# A nanobody interface on glycerol-3-phosphate cytidylyltransferase

The target is glycerol-3-phosphate cytidylyltransferase from Pseudomonadota, and the sequence used may represent a single domain.

Target sequence: MTRVLVDMSLTLFHHGHVRLLKKAAELGHVTVALTIDEEIKRVKGFVPPLKFEQRKEIALSIRYVDEVIPCNWLIDESFLDLHKIDLLVHGEDYENSVPDHRTVIFPRTEGISSSLLRNDVFN

The site combines a helix, bearing Arg19, Leu20, Lys22, Lys23, Glu26 and Leu27, with strand residues Leu87 and Thr103 to Phe106. Loop residues, including Met1, Thr2, Asp86, His101 and Pro107 to Thr109, complete it. The binder is a nanobody that meets this surface with its three complementarity-determining regions (CDRs).

Starting nanobody: QLQLVESGGGLVQAGGSMRLSCAASGFIGNYNVGWHRQAPGKQRELVAKIFRKFANYDDSVKGRFTISRDNTKNTVYLQMNSLKVEDTAVYYCAAIEIVTFDDDEYWGQGTQVTVSS

Structure prediction before any mutation:
Amino acid sequence: MTRVLVDMSLTLFHHGHVRLLKKAAELGHVTVALTIDEEIKRVKGFVPPLKFEQRKEIALSIRYVDEVIPCNWLIDESFLDLHKIDLLVHGEDYENSVPDHRTVIFPRTEGISSSLLRNDVFN
Amino acid sequence: QLQLVESGGGLVQAGGSMRLSCAASGFIGNYNVGWHRQAPGKQRELVAKIFRKFANYDDSVKGRFTISRDNTKNTVYLQMNSLKVEDTAVYYCAAIEIVTFDDDEYWGQGTQVTVSS
Repeated sequence: MTRVLVDMSLTLFHHGHVRLLKKAAELGHVTVALTIDEEIKRVKGFVPPLKFEQRKEIALSIRYVDEVIPCNWLIDESFLDLHKIDLLVHGEDYENSVPDHRTVIFPRTEGISSSLLRNDVFN
Repeated sequence: QLQLVESGGGLVQAGGSMRLSCAASGFIGNYNVGWHRQAPGKQRELVAKIFRKFANYDDSVKGRFTISRDNTKNTVYLQMNSLKVEDTAVYYCAAIEIVTFDDDEYWGQGTQVTVSS
């Protein structure tokens, strides 16, 4: 079975995440690489309101998700190989160091993002 | 709009082989293309699907059926070996575009496969 990795932080879950996971599940077995708290703080500059274990519990409840593993911010090919992943799936704004033939890039869900939602709530 | 046309069906003896073709009206490189089948009185079921080089099979056909694709011909094939009477069905080609959030599915008209004992 084709094994697919979707890298996500899930600091603020929204329907765009669900759409991406649904498409990933069309391809095969879905593993979410969930960004650890320290990497979110390092890159985004804030402490996530929900910690890794809470975000993992939410991710595992999504019907398209088969597995959740911890990850650093940047996914590379050695990480895919270690976890026996065939394809990395992510949105067009995400960074990675994986060859193009091993990636599937989705357009951003129009008008929604975790950053946009956080701005509306906190400002 | 993508159009799909199946061919290659017919009558075959149990234990025999058959190859189905699904010709697409356009480029299928970004599509997950699959074969489904529907026996009389039963629900349609997924048989096999392929995206790029990655093929996936239902357990009932694994090791007997092989799905493949030729992007230069915009065609997907289903090689069916060791056919059983239980494989008798109308076989449909279906495609879903992966790199979009549209949930549209494109379907062919189907081709009959009949396996006689």

Residues are numbered sequentially along each chain, not by an antibody scheme. All structures and binding outcomes here are computational estimates, and none has been measured. Each mutant is made from, and compared with, the best design so far, called the parent sequence.

## CDR1 and the middle of CDR3

The first mutant, N30D/N32V/F101L, is more likely to bind than the starting nanobody, by the model. Binder Phe101 lies against target Arg19, Leu20, Lys23, Phe106 and Pro107, whereas the smaller leucine meets Arg19, Phe106 and Thr109. Valine at binder position 32 gives up asparagine's hydrogen bonds to target Glu26, and position 30 has no lasting contact in either form. Leucine may fit its patch better, but its contribution is not isolated. All three changes are carried forward.

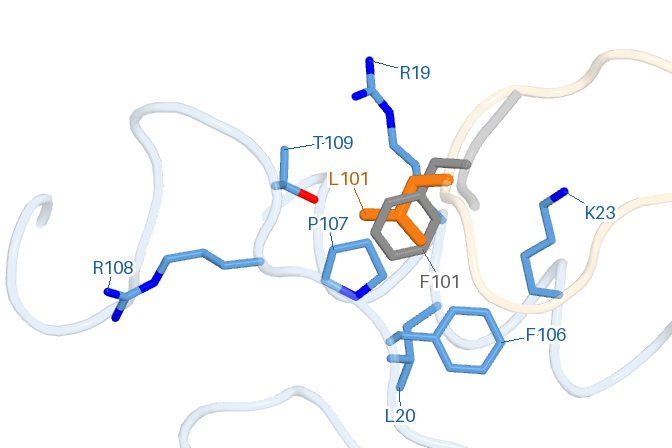
F101L beside target Arg19, Phe106 and Thr109, with the old side chain gray, the new one orange and target residues blue. Each close-up shows one of several predicted models, with close polar atoms joined by dashes; a bond that most other predictions lack is treated as absent in the text.

With V32N/V99P, computed binding goes up. The restored binder Asn32 donates a hydrogen bond to the backbone of target Glu26 and rests against Leu27, both of which valine only grazes. Binder Pro99 brushes target Val104 to Pro107, adding light contact with Phe106. Its ring restricts the backbone and may steady CDR3, though either change could account for the gain. This mutant becomes the parent sequence.

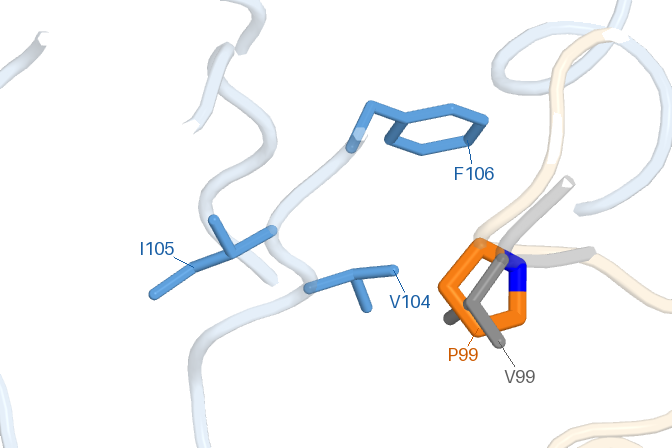
V99P alongside target Val104, Ile105 and Phe106.

## CDR3 along the target helix, with its CDR2 partners

The predicted effect of D102K/D103R is strongly negative. In the parent sequence, Asp103 forms a salt bridge with target Lys22, and the backbone of binder Asp102 hydrogen-bonds to target Lys23. The mutant cannot be placed reliably on the target. Two new positive charges facing these lysines probably turn attraction into repulsion, and the aspartates are retained.

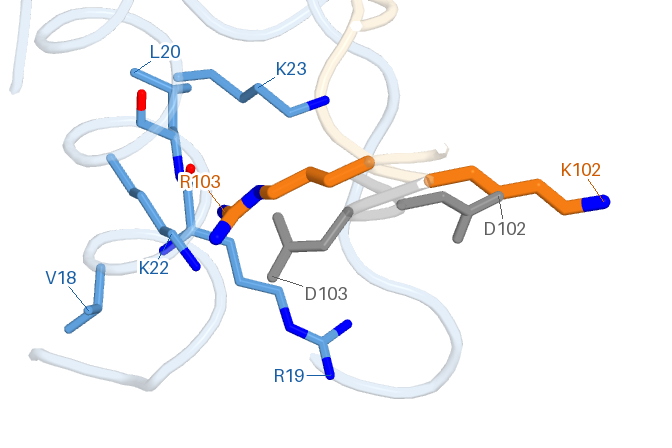
D102K/D103R laid onto the parent's pose, near target Arg19, Lys22 and Lys23.

N56M/I96R/I98F scores far below the parent sequence in the model. Binder Asn56 normally hydrogen-bonds to target Thr2, a role methionine is poorly suited to fill. Binder Ile96 lies against target Lys23 and Glu26, and binder Ile98 against target Leu27 and Phe106. Arginine would bring charge near the lysine, and phenylalanine might crowd the hydrophobic patch, but without a dependable mutant structure these remain inferences.

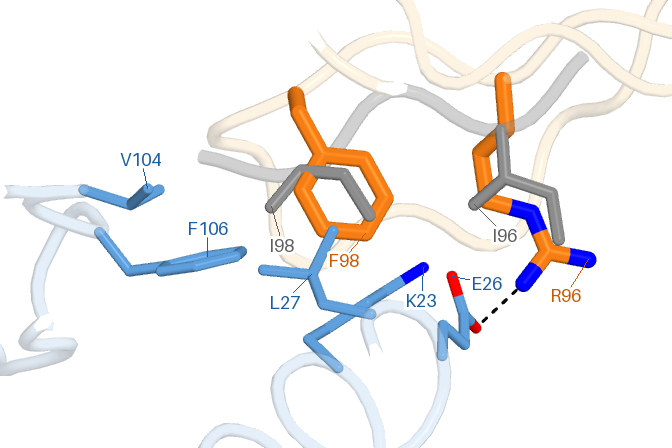
I96R and I98F among target Lys23, Glu26, Leu27 and Phe106.

For F54I/I98V, computed binding goes down sharply. The ring of binder Phe54 covers target Thr2, Asp86 and Leu87, a spread that isoleucine may not span. Valine at binder position 98 offers one carbon fewer to target Leu27 and Phe106. No convincing complex emerges although both replacements are hydrophobic, which suggests that size and shape matter in at least one of these places.

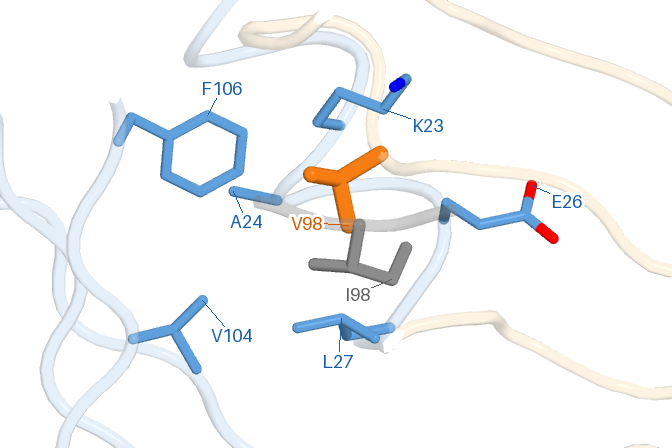
I98V superimposed on the parent's pose, with target Leu27, Val104 and Phe106.

By the model, I98Y/T100S is much less likely to bind. Tyrosine puts a large ring and a hydroxyl where binder Ile98 meets the nonpolar target Leu27 and Phe106. Binder Thr100 bonds to target Lys23 through its backbone, which serine could also do. Tyrosine is therefore the likelier cause, although the mutant's placement is uncertain and serine might also loosen the loop.

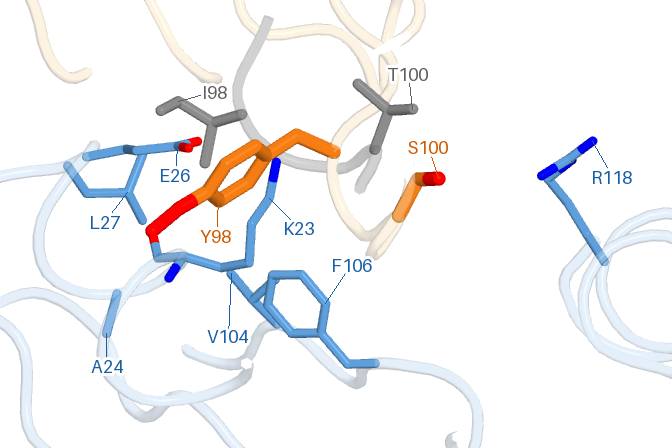
I98Y/T100S with target Lys23, Leu27 and Phe106.

Combining R52E/I98V has a large negative predicted effect. Binder Arg52 hydrogen-bonds to the backbone of target His101 and Thr103, and glutamate cannot donate such bonds. The shorter Val98 may again leave a gap against target Leu27 and Phe106. The model finds no trustworthy arrangement, and because I98V has a companion change both times, its own cost is unknown.

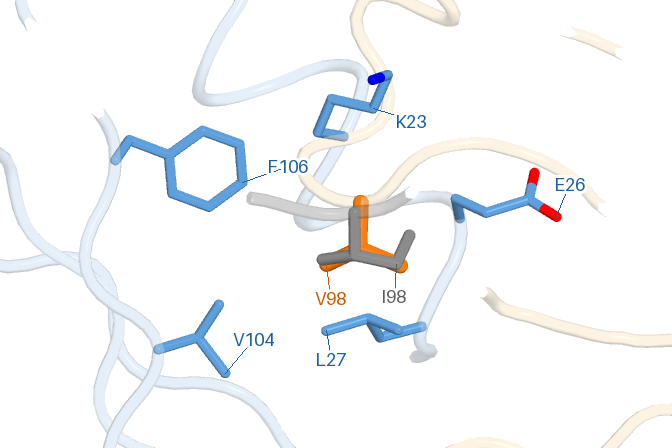
I98V set onto the parent's pose, near target Glu26, Leu27 and Phe106.

Computed binding also drops steeply for R52S/D102N/D103I. Serine is probably too short to reach the target backbone held by binder Arg52, and isoleucine cannot replace the salt bridge from binder Asp103 to target Lys22. Binder Asn102 could keep its backbone bond, but removes another negative charge beside the basic helix. With no reliable complex to inspect, weakened polar anchoring in both loops is a plausible reading.

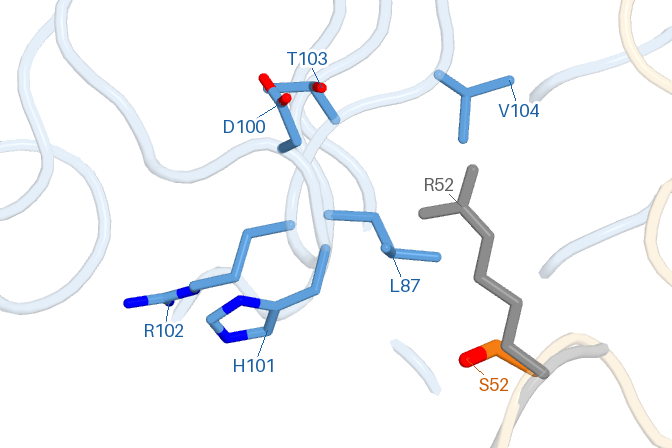
R52S laid onto the parent's pose, beside target His101 and Thr103.

The mutant E97R/T100N/L101V scores far below the parent sequence in the prediction. Binder Glu97 and Thr100 both engage target Lys23 through backbone atoms. Those atoms survive substitution, but an arginine nearby may repel the lysine. Valine may also fall short of target Arg19, Phe106 and Thr109, which binder Leu101 reaches. The bound geometry is unresolved, and the parent sequence stays as it is.

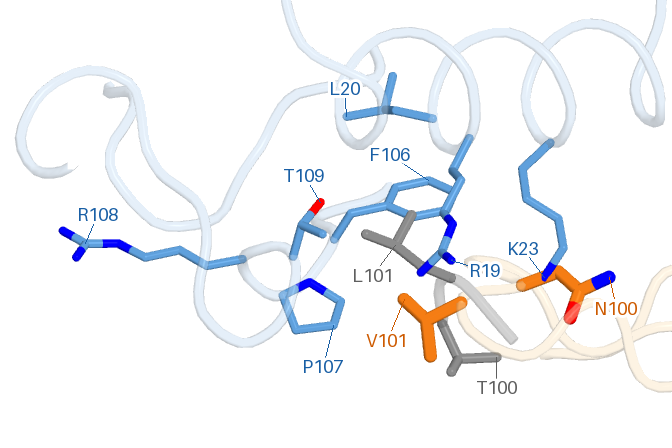
T100N and L101V overlaid on the parent's pose, with target Arg19, Lys23, Phe106 and Thr109.

## Around target Glu26

K49Q/E105R has a positive predicted effect. Binder Gln49 keeps the hydrogen bond that lysine makes to the backbone of target Glu26. Binder Glu105 has no consistent partner, but arginine in its place forms a salt bridge with the side chain of that same target glutamate. Elsewhere, binder Asn56 gains a hydrogen bond to the backbone of target Leu27. The new charge pair is an attractive explanation, though the two changes are not tested separately. Both enter the parent sequence.

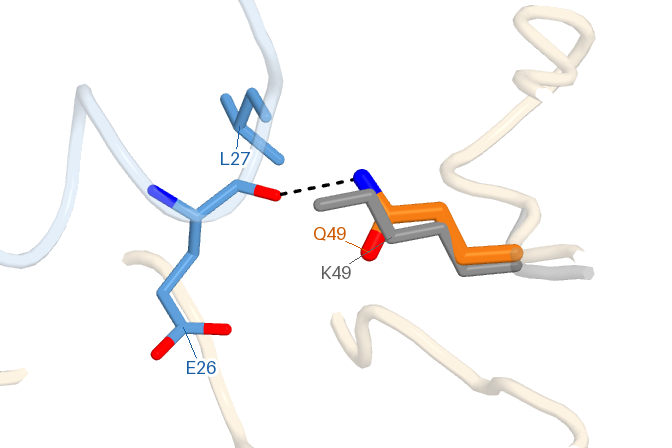
K49Q next to target Glu26 and Leu27.

## The CDR2 face and the contacts flanking it

With F54N/D103N, the nanobody is far less likely to bind, by the model. A small polar amide replaces the binder ring that covers target Thr2, Asp86 and Leu87. At binder position 103, asparagine keeps roughly the shape of aspartate but lacks the charge that pairs with target Lys22. Either loss could explain why no well-defined complex is predicted.

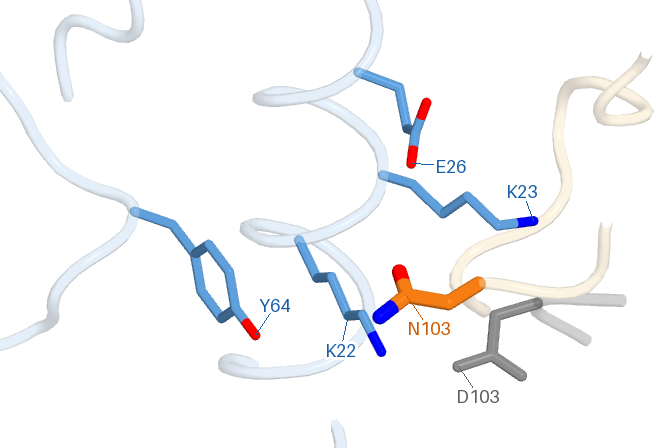
D103N placed on the parent's pose, near target Lys22, Lys23 and Glu26.

F51P/D103L sends computed binding down a long way. Binder Phe51 sits on a hydrophobic cluster of target Leu27, Leu87 and Val104. Proline removes the aromatic ring and may distort the CDR2 backbone, while leucine at binder position 103 cannot form the salt bridge to target Lys22. The mutant has no secure placement, and the two effects cannot be separated.

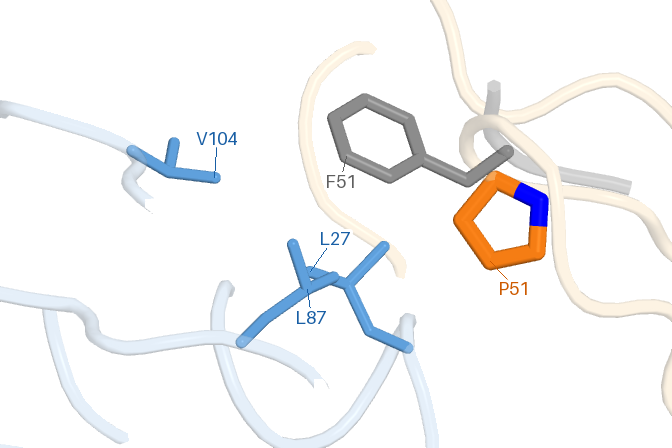
F51P laid onto the parent's pose, facing target Leu27, Leu87 and Val104.

For N32Y/F54T/L101S, the predicted effect is heavily negative. Tyrosine may be too bulky where binder Asn32 meets target Leu27 and the backbone of Glu26. Threonine and serine would supply much less nonpolar surface to the patches around target Leu87 and Phe106, respectively. All three CDRs are altered at once, and the model settles on no clear binding mode.

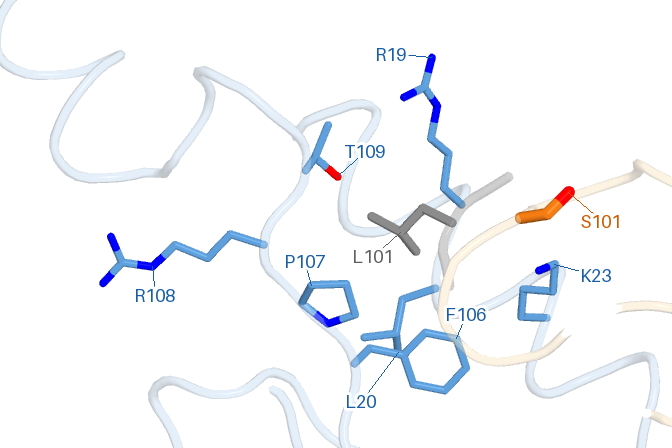
L101S superimposed on the parent's pose, among target Arg19, Phe106 and Thr109.

In the model, N56S/R105Y scores far below the parent sequence. Binder Ser56 still touches target Met1 but loses asparagine's hydrogen bonds to Thr2 and Leu27. Binder Tyr105 lies against target Glu26 and hydrogen-bonds to it, replacing the salt bridge with a neutral contact. The effects spread: binder Ile96 leaves target Lys23, and binder Leu101 leaves target Phe106. A new bond from binder Gln49 to the backbone of target Leu27 apparently does not compensate.

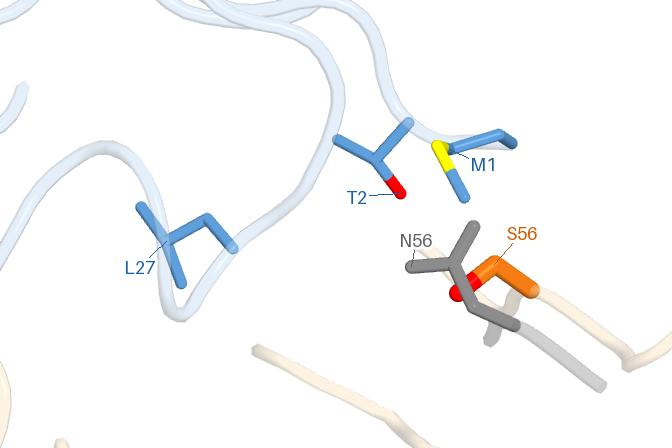
N56S with target Met1, Thr2 and Leu27.

F51I/P99N is much less likely to bind, according to the model. Isoleucine is hydrophobic, but may not bridge target Leu27, Leu87 and Val104 as binder Phe51 does. Binder Pro99 only skims the target, so any cost of asparagine there may come from a more flexible loop. No dependable structure distinguishes these possibilities, and the parent sequence is kept.

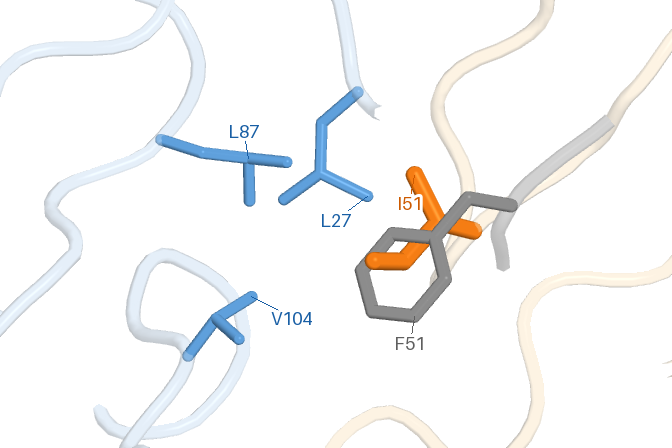
F51I beside target Leu27, Leu87 and Val104.

## Contacts across all three loops

Computed binding goes down with N32V/P99V/L101F, though less steeply. Binder Val32 loses the hydrogen bond to the backbone of target Glu26, while binder Val99 makes the same light contacts as proline. Binder Phe101 trades target Thr109 for Leu20 and Pro107. Nearby, binder Ile98 gains contact with target Glu26, and binder Ile96 loses target Lys23. The missing bond and a shifted CDR3 may contribute, but the contacts single out no cause.

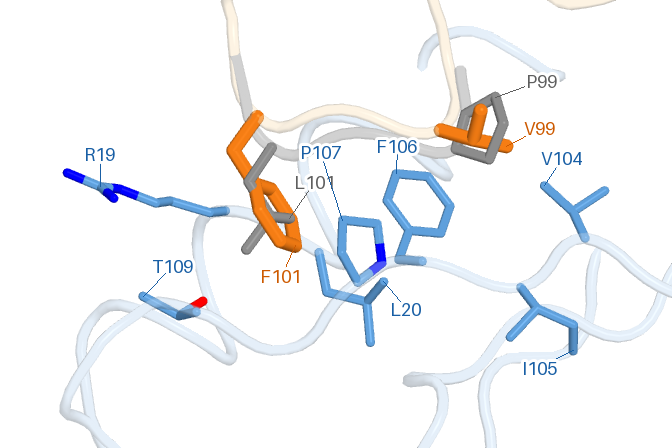
P99V and L101F near target Arg19, Leu20, Phe106 and Pro107.

The predicted effect of N32R/R52L/D103P is strongly negative. Arginine is much longer than binder Asn32 and may not fit beside target Glu26 and Leu27. Leucine cannot reproduce the bonds from binder Arg52 to target His101 and Thr103. Proline removes the charge facing target Lys22 and may bend CDR3. The complex is too uncertain to show which matters most, and none of the changes is kept.

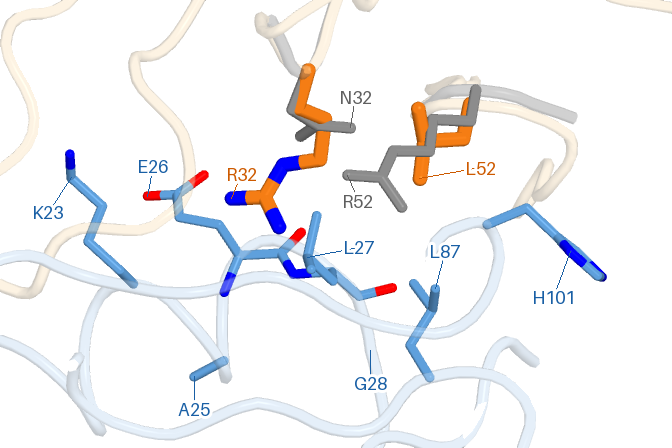
N32R and R52L laid onto the parent's pose, with target Glu26, Leu27 and His101.

## The whole interface

The highest-ranked design differs from the start by N30D/K49Q/V99P/F101L/E105R, and its computed binding is far above that of the starting nanobody.

Final sequence: QLQLVESGGGLVQAGGSMRLSCAASGFIGDYNVGWHRQAPGKQRELVAQIFRKFANYDDSVKGRFTISRDNTKNTVYLQMNSLKVEDTAVYYCAAIEIPTLDDDRYWGQGTQVTVSS

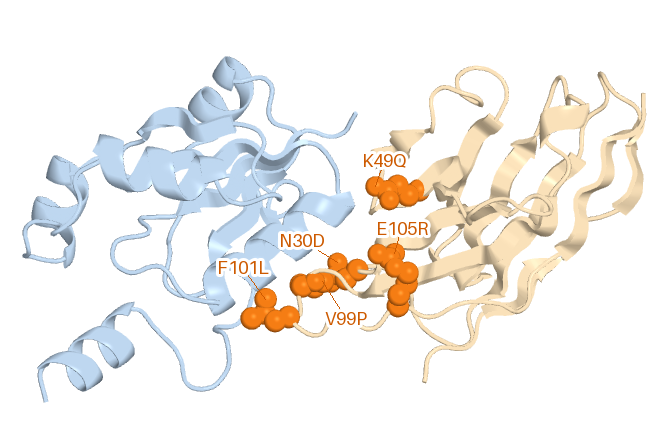
The final complex, with the target pale blue, the binder pale orange and side chains that differ from the start as orange spheres.

The predictions favor a closely fitted hydrophobic center. The binder supplies aromatic rings at positions 51 and 54 around target Leu87, isoleucine at 98 against target Leu27 and Phe106, and leucine at 101 beside target Arg19. Binder Ile96 lies along the helix, and Pro99 may support the loop's shape.

Around this center, they favor matched charges and hydrogen-bond donors. Binder Asp103 pairs with target Lys22, and binder Arg105 with target Glu26. The binder's Asn32, Gln49, Arg52 and Asn56 reach the target backbone, while its own backbone at 97, 100 and 102 holds target Lys23.

Because every mutant combines changes, the preference at any one position is an inference. Taken together, the predictions argue against resizing binder Ile98, replacing the rings at 51 and 54, shortening the donors at 52 and 56, removing the negative charge at 103, or bringing positive side chains toward the target's helix lysines.